# Nanobody variants against a bacterial DUF4258 domain-containing protein

Target, a bacterial DUF4258 domain-containing protein: MAANVLDQVRAAAAKKVLYLPHAVRQMSRPSRMISPAEVDAAIAAGELIEDYPEDVRGHSCLLLGSGDSGRPIHVVCAPKPDYLAIITAYIPHPEQWSADFKRRK

Starting nanobody: EVQLVESGGGLVQAGGSLRLSCAASGFTFSDYAMGWYRQAPGKQRVVVASISDEGITKYPDSVKGRFTISRDNAKNTVYLQMNSLKPEDTAVYYCAKYVEGGGAIDHWGQGTQVTVSS

Here is the predicted structure of the unmutated complex.
Amino acid sequence: MAANVLDQVRAAAAKKVLYLPHAVRQMSRPSRMISPAEVDAAIAAGELIEDYPEDVRGHSCLLLGSGDSGRPIHVVCAPKPDYLAIITAYIPHPEQWSADFKRRK
Amino acid sequence: EVQLVESGGGLVQAGGSLRLSCAASGFTFSDYAMGWYRQAPGKQRVVVASISDEGITKYPDSVKGRFTISRDNAKNTVYLQMNSLKPEDTAVYYCAKYVEGGGAIDHWGQGTQVTVSS
């Protein structure tokens, strides 16, 4: 039985969430200022929009969630056996993404 | 504008070595994972090496131990050292830039031909 990668993400996050140094730097950019609470919401209620089985950091995926004031938030994460690794988070740019922020232009 | 310019391809005898270079511009190179892909005639483009922004590397079994990807962030350049080349390695080799966070390619270079004679 093939497991849904979103189910794996949520199961891993229930154990522990770890932020890679890259994620901390990118979330802290003045143009982003994405909080761990926004990432938590994207994990809990977000939608998986891309799957990356061949990522150099291991199997990862892209989630679309809603942040503060309803802004779109993209979170890239990799489920591991004992934790969820947060690779990065960003605010998708409308010049690079469809109006619903689910497809790359 | 993102630009990726490959060089170093050519004709080499089986067992030989080549070093490919990819000069990158138009983005903050040190923030992104990079990769090398290849495409043989009539085949799909496939990954032969990838490297994260932090230097973590990954290779398919077909090239593991023979190919080495590396990067020089000061020169905005990614390299592919190819040793013990086989005729099966004959392909066009492409430099690739991953999207933020890795996992998907958002830009390709023009490609450089590598031909391995028996």

All structures and binding outcomes below were predicted by computation, and none was tested experimentally.

## Step 1: E100N

Binder E100, in CDR3, formed a salt bridge with target R32, hydrogen-bonded to T88 and lay against T88 and Y90. The E100N variant was predicted to bind far less strongly than the starting design, which remained the template. It could not be placed reliably, probably because the shorter, neutral asparagine cannot sustain the salt bridge.

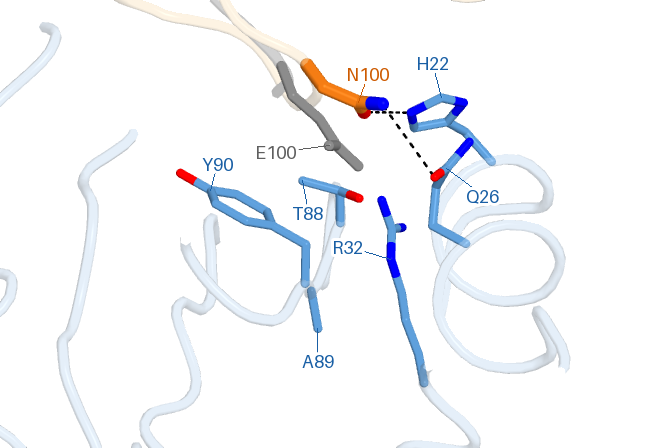
E100N, with the old side chain gray, the new one orange and target residues, including R32, T88 and Y90, blue. Here and below, any dashes link polar atoms that lie close in one sampled model; a bond that most other predictions lack is treated as absent in the text.

## Step 2: K58H

Binder K58, in CDR2, rested against target V56. The computed outcome of K58H was positive for binding, and the variant became the template. H58 made no lasting contact, so the benefit may have come from an accompanying shift in pose. Binder D31 and E54 gained salt bridges to target R29 and R25, respectively, while binder D53 lost its bridge to target R57 and binder E100 left target T88.

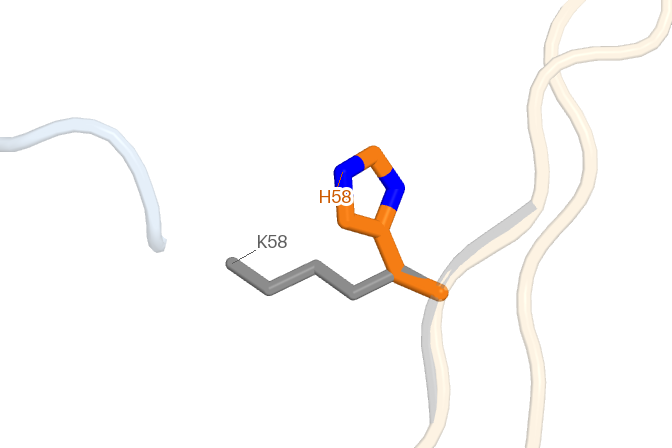
K58H, with the old binder superposed on the new pose.

## Step 3: D31N+E54Q

Binder D31 (CDR1) and E54 (CDR2) paired with target R29 and R25. Against D31N+E54Q, the template was predicted to be much the better binder. No dependable complex emerged, plausibly because amides lack the charge that attracts arginine, although the two effects were not separated.

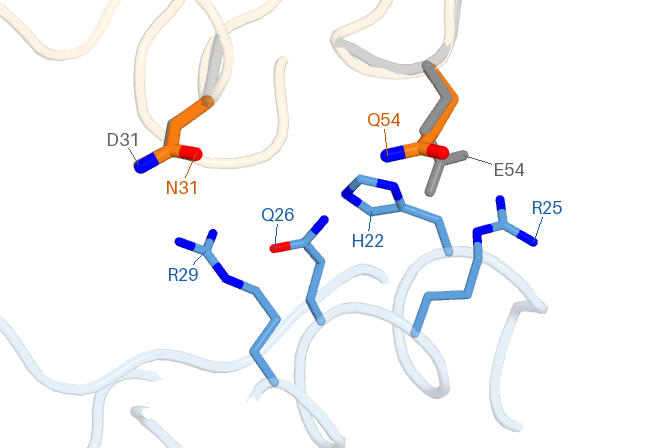
D31N+E54Q on the template's pose, near target R25 and R29.

## Step 4: E54L+A104Y

Binder E54 paired with target R25, and binder A104 (CDR3) lay against target Y52. Given E54L+A104Y, predicted binding dropped sharply. The variant's placement was uncertain; the lost charge, the bulky tyrosine or both may have been responsible.

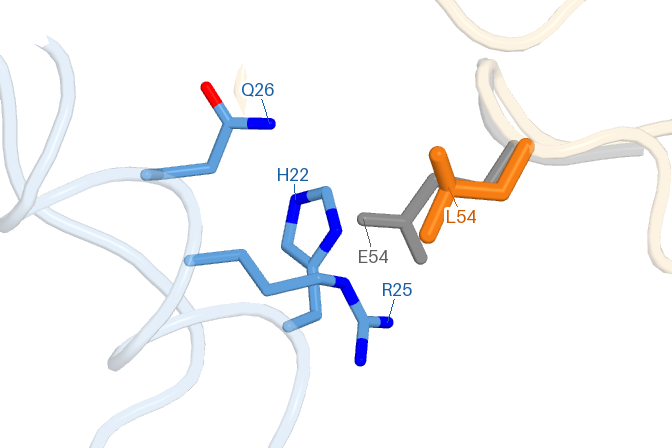
E54L on the template's pose, near target H22, R25 and Q26.

## Step 5: S52A+H58K

Neither S52 nor H58, both in the binder's CDR2, touched the target consistently. The S52A+H58K variant was predicted to bind more strongly and became the template.

In a shifted pose, A52 grazed target V56 and R57, while K58 formed a salt bridge with target E54, hydrogen-bonded to the D55 backbone and lay against V56. Binder D53 and E54 both paired with target R57, and the bridges gained in step 2 disappeared. Only S52A now differed from the start, suggesting that alanine favored a pose that made better use of the lysine.

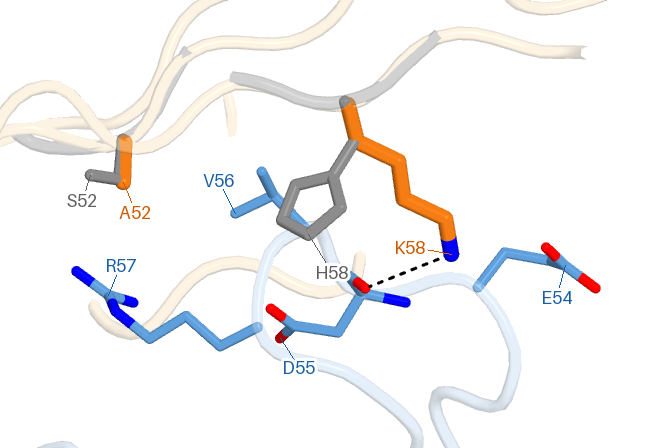
S52A+H58K near target E54, D55, V56 and R57, with the old binder superposed on the new pose.

## Step 6: A33Y+V99P

Binder A33 (CDR1) had no stable contact, and V99 (CDR3) leaned on target R104. The computed outcome of A33Y+V99P was roughly flat for binding, and the template was kept. Y33 lay against target V56 and R57 and hydrogen-bonded to the latter, while P99 still met target R104. The new contacts may have been offset by proline's backbone constraint or by binder S50 leaving target V56.

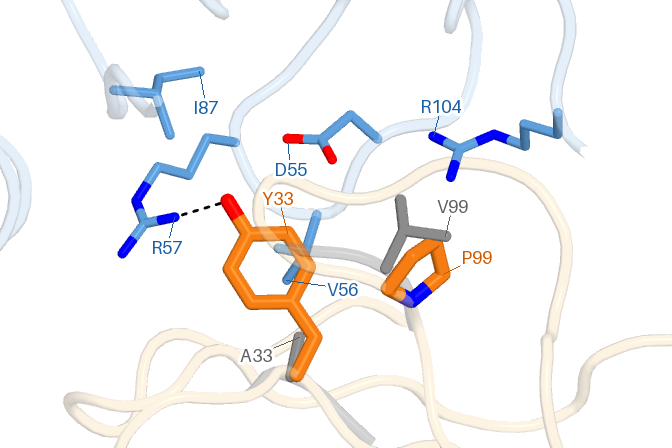
A33Y+V99P near target V56, R57 and R104.

## Step 7: S50D+K58H

Binder S50 (CDR2) touched target V56, and binder K58 engaged target E54, D55 and V56. The template was expected to far outperform S50D+K58H as a binder. Modelling gave no reliable arrangement. Histidine had been accommodated in step 2, so the added acid near an acidic target loop is a suspect, though losing lysine's new contacts may also have mattered.

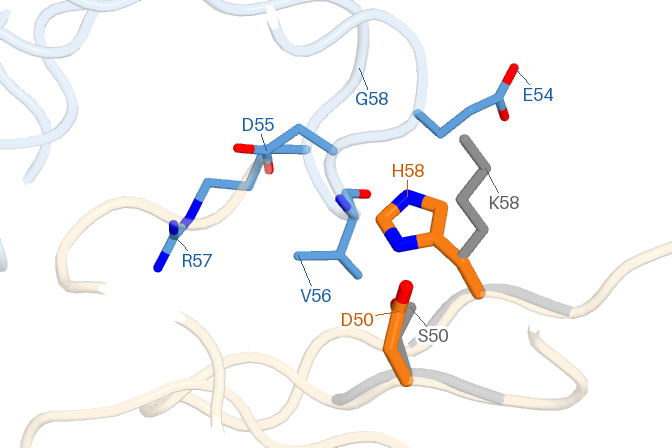
S50D+K58H on the template's pose, near target E54, D55 and V56.

## Step 8: D31T+E100T

Binder D31 brushed target H22 and Q26, while binder E100 held target R32, T88 and Y90. With D31T+E100T, predicted binding fell steeply. The complex was poorly defined, consistent with a need for E100, although D31T may have contributed.

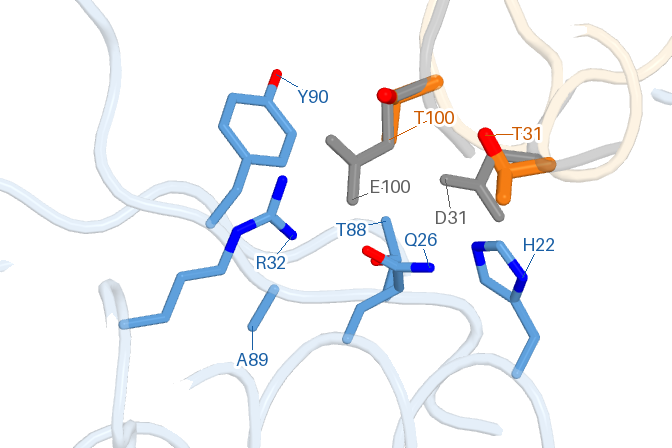
D31T+E100T on the template's pose, near target H22, Q26, R32 and Y90.

## Step 9: S50V+A104G

Binder S50 rested on target V56, and binder A104 grazed target Y52. The S50V+A104G variant was predicted to bind far more weakly than the template. No convincing pose was found. The modest original contacts do not explain this; crowding by valine or loosening of CDR3 by glycine is possible.

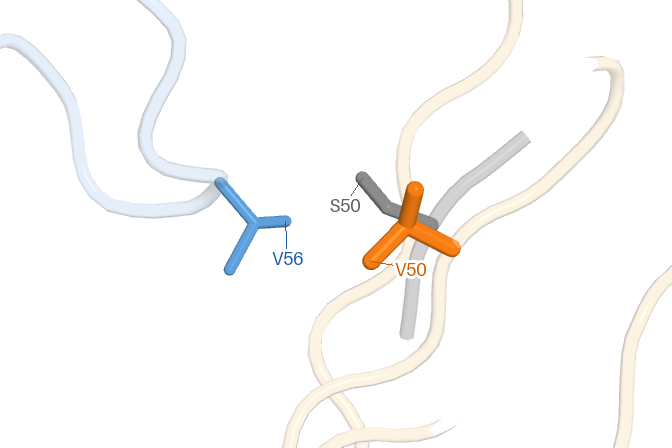
S50V beside target V56.

## Step 10: A52P+A104R

Binder A52 lightly touched target V56 and R57, as binder A104 did target Y52. The computed outcome of A52P+A104R was negative for binding relative to the template. P52 made no lasting contact. The new arginine paired with target E50 and lay against Y52, but approached the like charge of target R104. The pose shifted and, although binder E54 regained target R25, both CDR2 acids lost their bridges to target R57, which may have outweighed the gains.

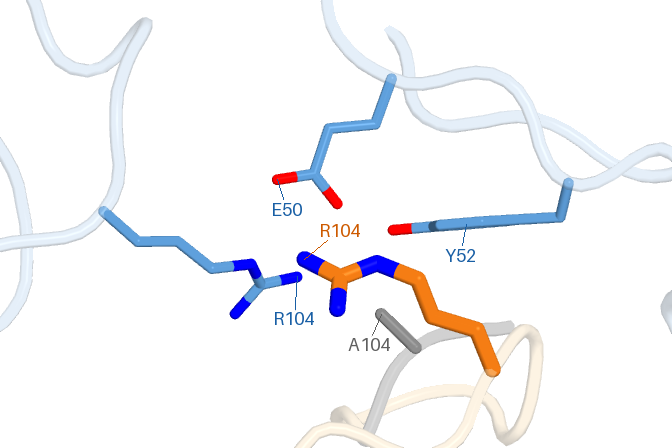
A104R near target E50, Y52 and R104.

## Step 11: V99T

Binder V99 lay against target R104. V99T was predicted to outperform the template as a binder and was carried forward. T99 kept that contact, and the binder's G101 backbone gained a hydrogen bond to target R57. Threonine retains valine's branched shape, and its hydroxyl probably suits a charged neighbor better.

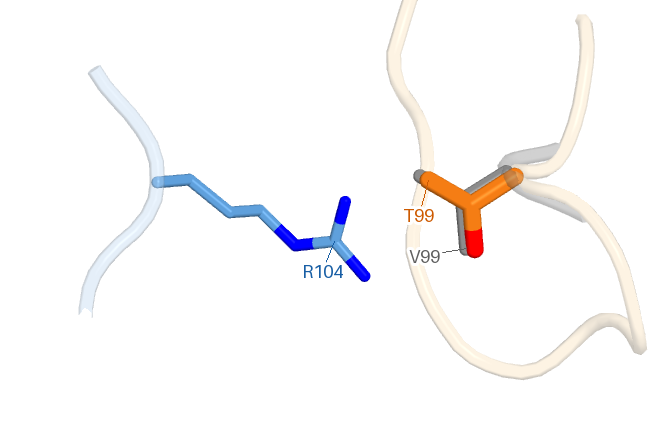
V99T beside target R104.

## Step 12: E54V

Binder E54 formed a salt bridge with target R57. Given E54V, predicted binding dropped far below the template's. V54 found no stable partner, suggesting that the acid's pairing with arginine was important.

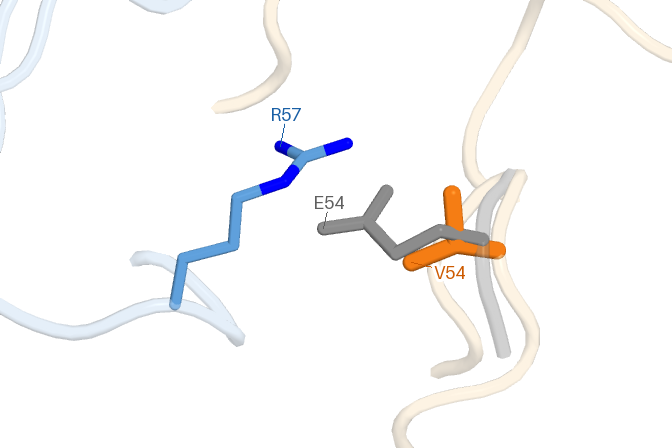
Binder E54V near target R57.

## Step 13: A33Y+E54D

Binder A33 lacked a consistent contact, and binder E54 paired with target R57. The A33Y+E54D variant was predicted to bind more strongly and became the template. D54 kept the salt bridge, while Y33 lay against target V56 and R57 and hydrogen-bonded to R57. Binder K58 regained a hydrogen bond to the target's D55 backbone, whereas binder S50 and G101 lost contacts. Tyrosine brought no net gain in step 6, so the shorter acid may have helped, but neither mutation was tested alone.

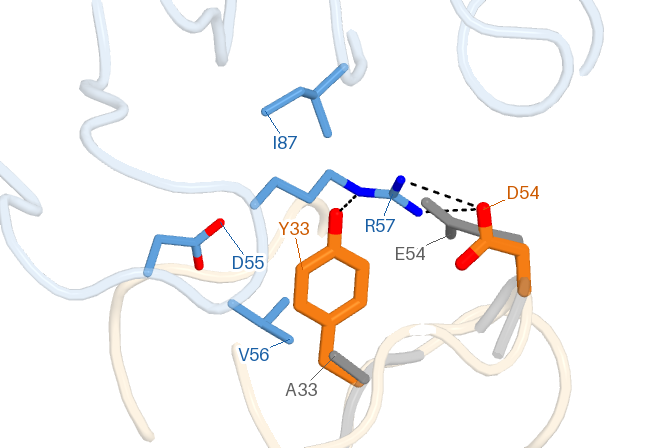
A33Y+E54D near target V56 and R57.

## Step 14: G102L

Binder G102, in CDR3, skimmed target Y52 and D55. Against the template, the computed outcome of G102L was strongly negative for binding. Leucine only brushed those residues and target V76, I87 and R104. Despite new salt bridges elsewhere, binder D31, Y33 and K58 lost contacts with target H22, R57 and D55, respectively, suggesting that the added bulk disturbed the fit.

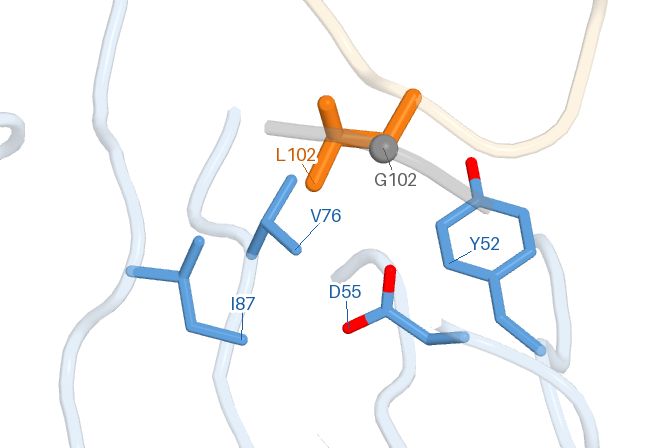
G102L near target Y52, D55, V76 and I87.

## Step 15: F29S+E100L

Binder F29 (CDR1) had no regular target partner, whereas E100 engaged target R32, T88 and Y90. The template was expected to bind much better than F29S+E100L. The variant could not be positioned with confidence. Leucine cannot replace glutamate's polar bonds, and losing F29 may also have unsettled CDR1.

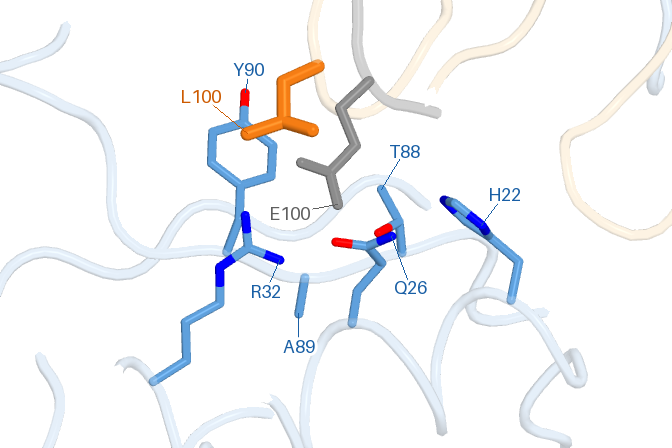
E100L near target R32, T88 and Y90.

## Step 16: D53K+K58T

Binder D53 hydrogen-bonded to target H22 and paired with R57, while binder K58 held target E54, D55 and V56. With D53K+K58T, predicted binding fell far below the template's. No credible complex resulted, probably because the mutations set a positive charge near target R57 and removed the partner of target E54.

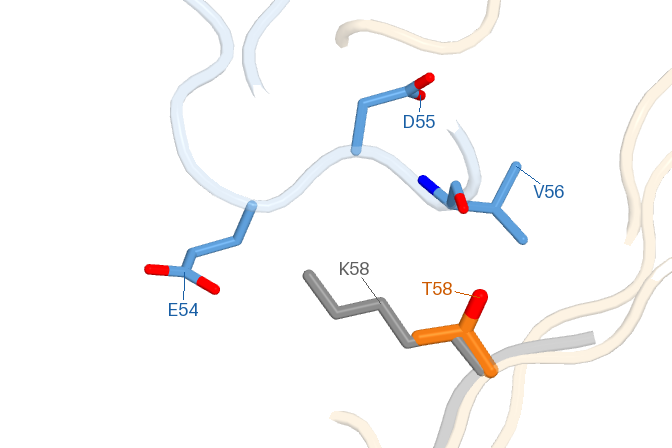
K58T on the template's pose, near target E54, D55 and V56.

## Step 17: G102E

Binder G102 made glancing contact with target Y52 and D55. The G102E variant was predicted to bind far less strongly than the template. Its pose was unresolved. Repulsion from target D55 is possible, but the loss with neutral leucine suggests a shared problem of space or backbone shape.

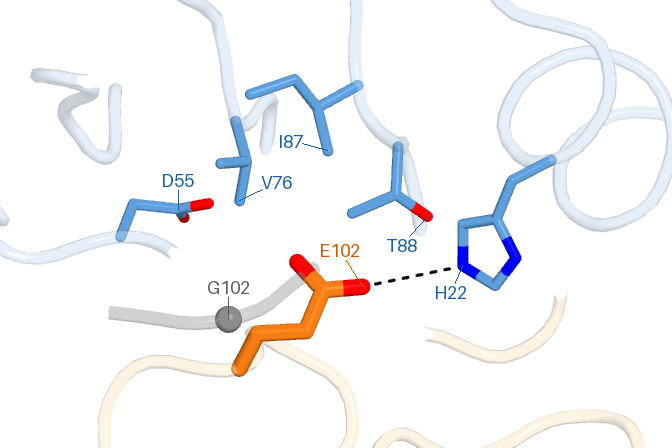
G102E near target D55, V76 and I87.

## The resulting design

The best design came from step 13, differed from the start by A33Y+S52A+E54D+V99T, and was predicted to bind far better than the start, with a confidently modelled interface.

Final nanobody: EVQLVESGGGLVQAGGSLRLSCAASGFTFSDYYMGWYRQAPGKQRVVVASIADDGITKYPDSVKGRFTISRDNAKNTVYLQMNSLKPEDTAVYYCAKYTEGGGAIDHWGQGTQVTVSS

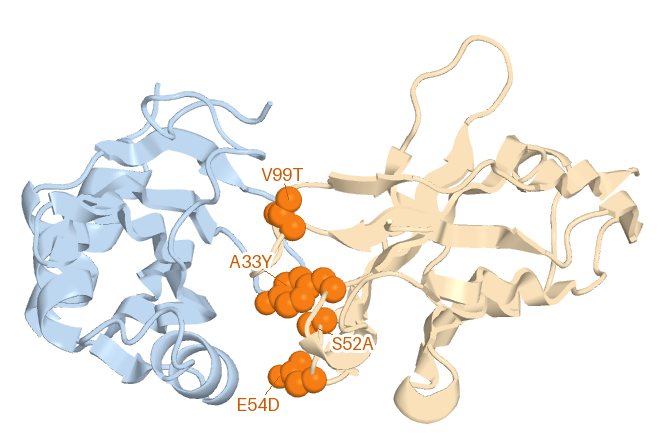
The final complex, with the target pale blue, the binder pale orange and side chains that differ from the start as orange spheres.

## What the predictions favor

The predictions favored binder acids facing the target's arginines: E100 against target R32, T88 and Y90, and D53 with an acid at binder position 54 against target R57. The target's E54–R57 loop was also held by binder Y33 and K58, although histidine served at position 58 in another pose. Elsewhere in the binder, they favored alanine at 52, glycine at 102 and threonine at 99, which hydrogen-bonded to target R104 in the final model. Binder D31 rested on target H22, and the binder's G103 backbone hydrogen-bonded to target D55.

The clearest changes to avoid were removing the charge at binder position 54 or 100 and enlarging G102. Replacing binder S50, D53 or A104 was also disfavored, though tested only in paired mutations. Additional contacts did not by themselves improve predicted binding, particularly when existing ones around target R57 were lost.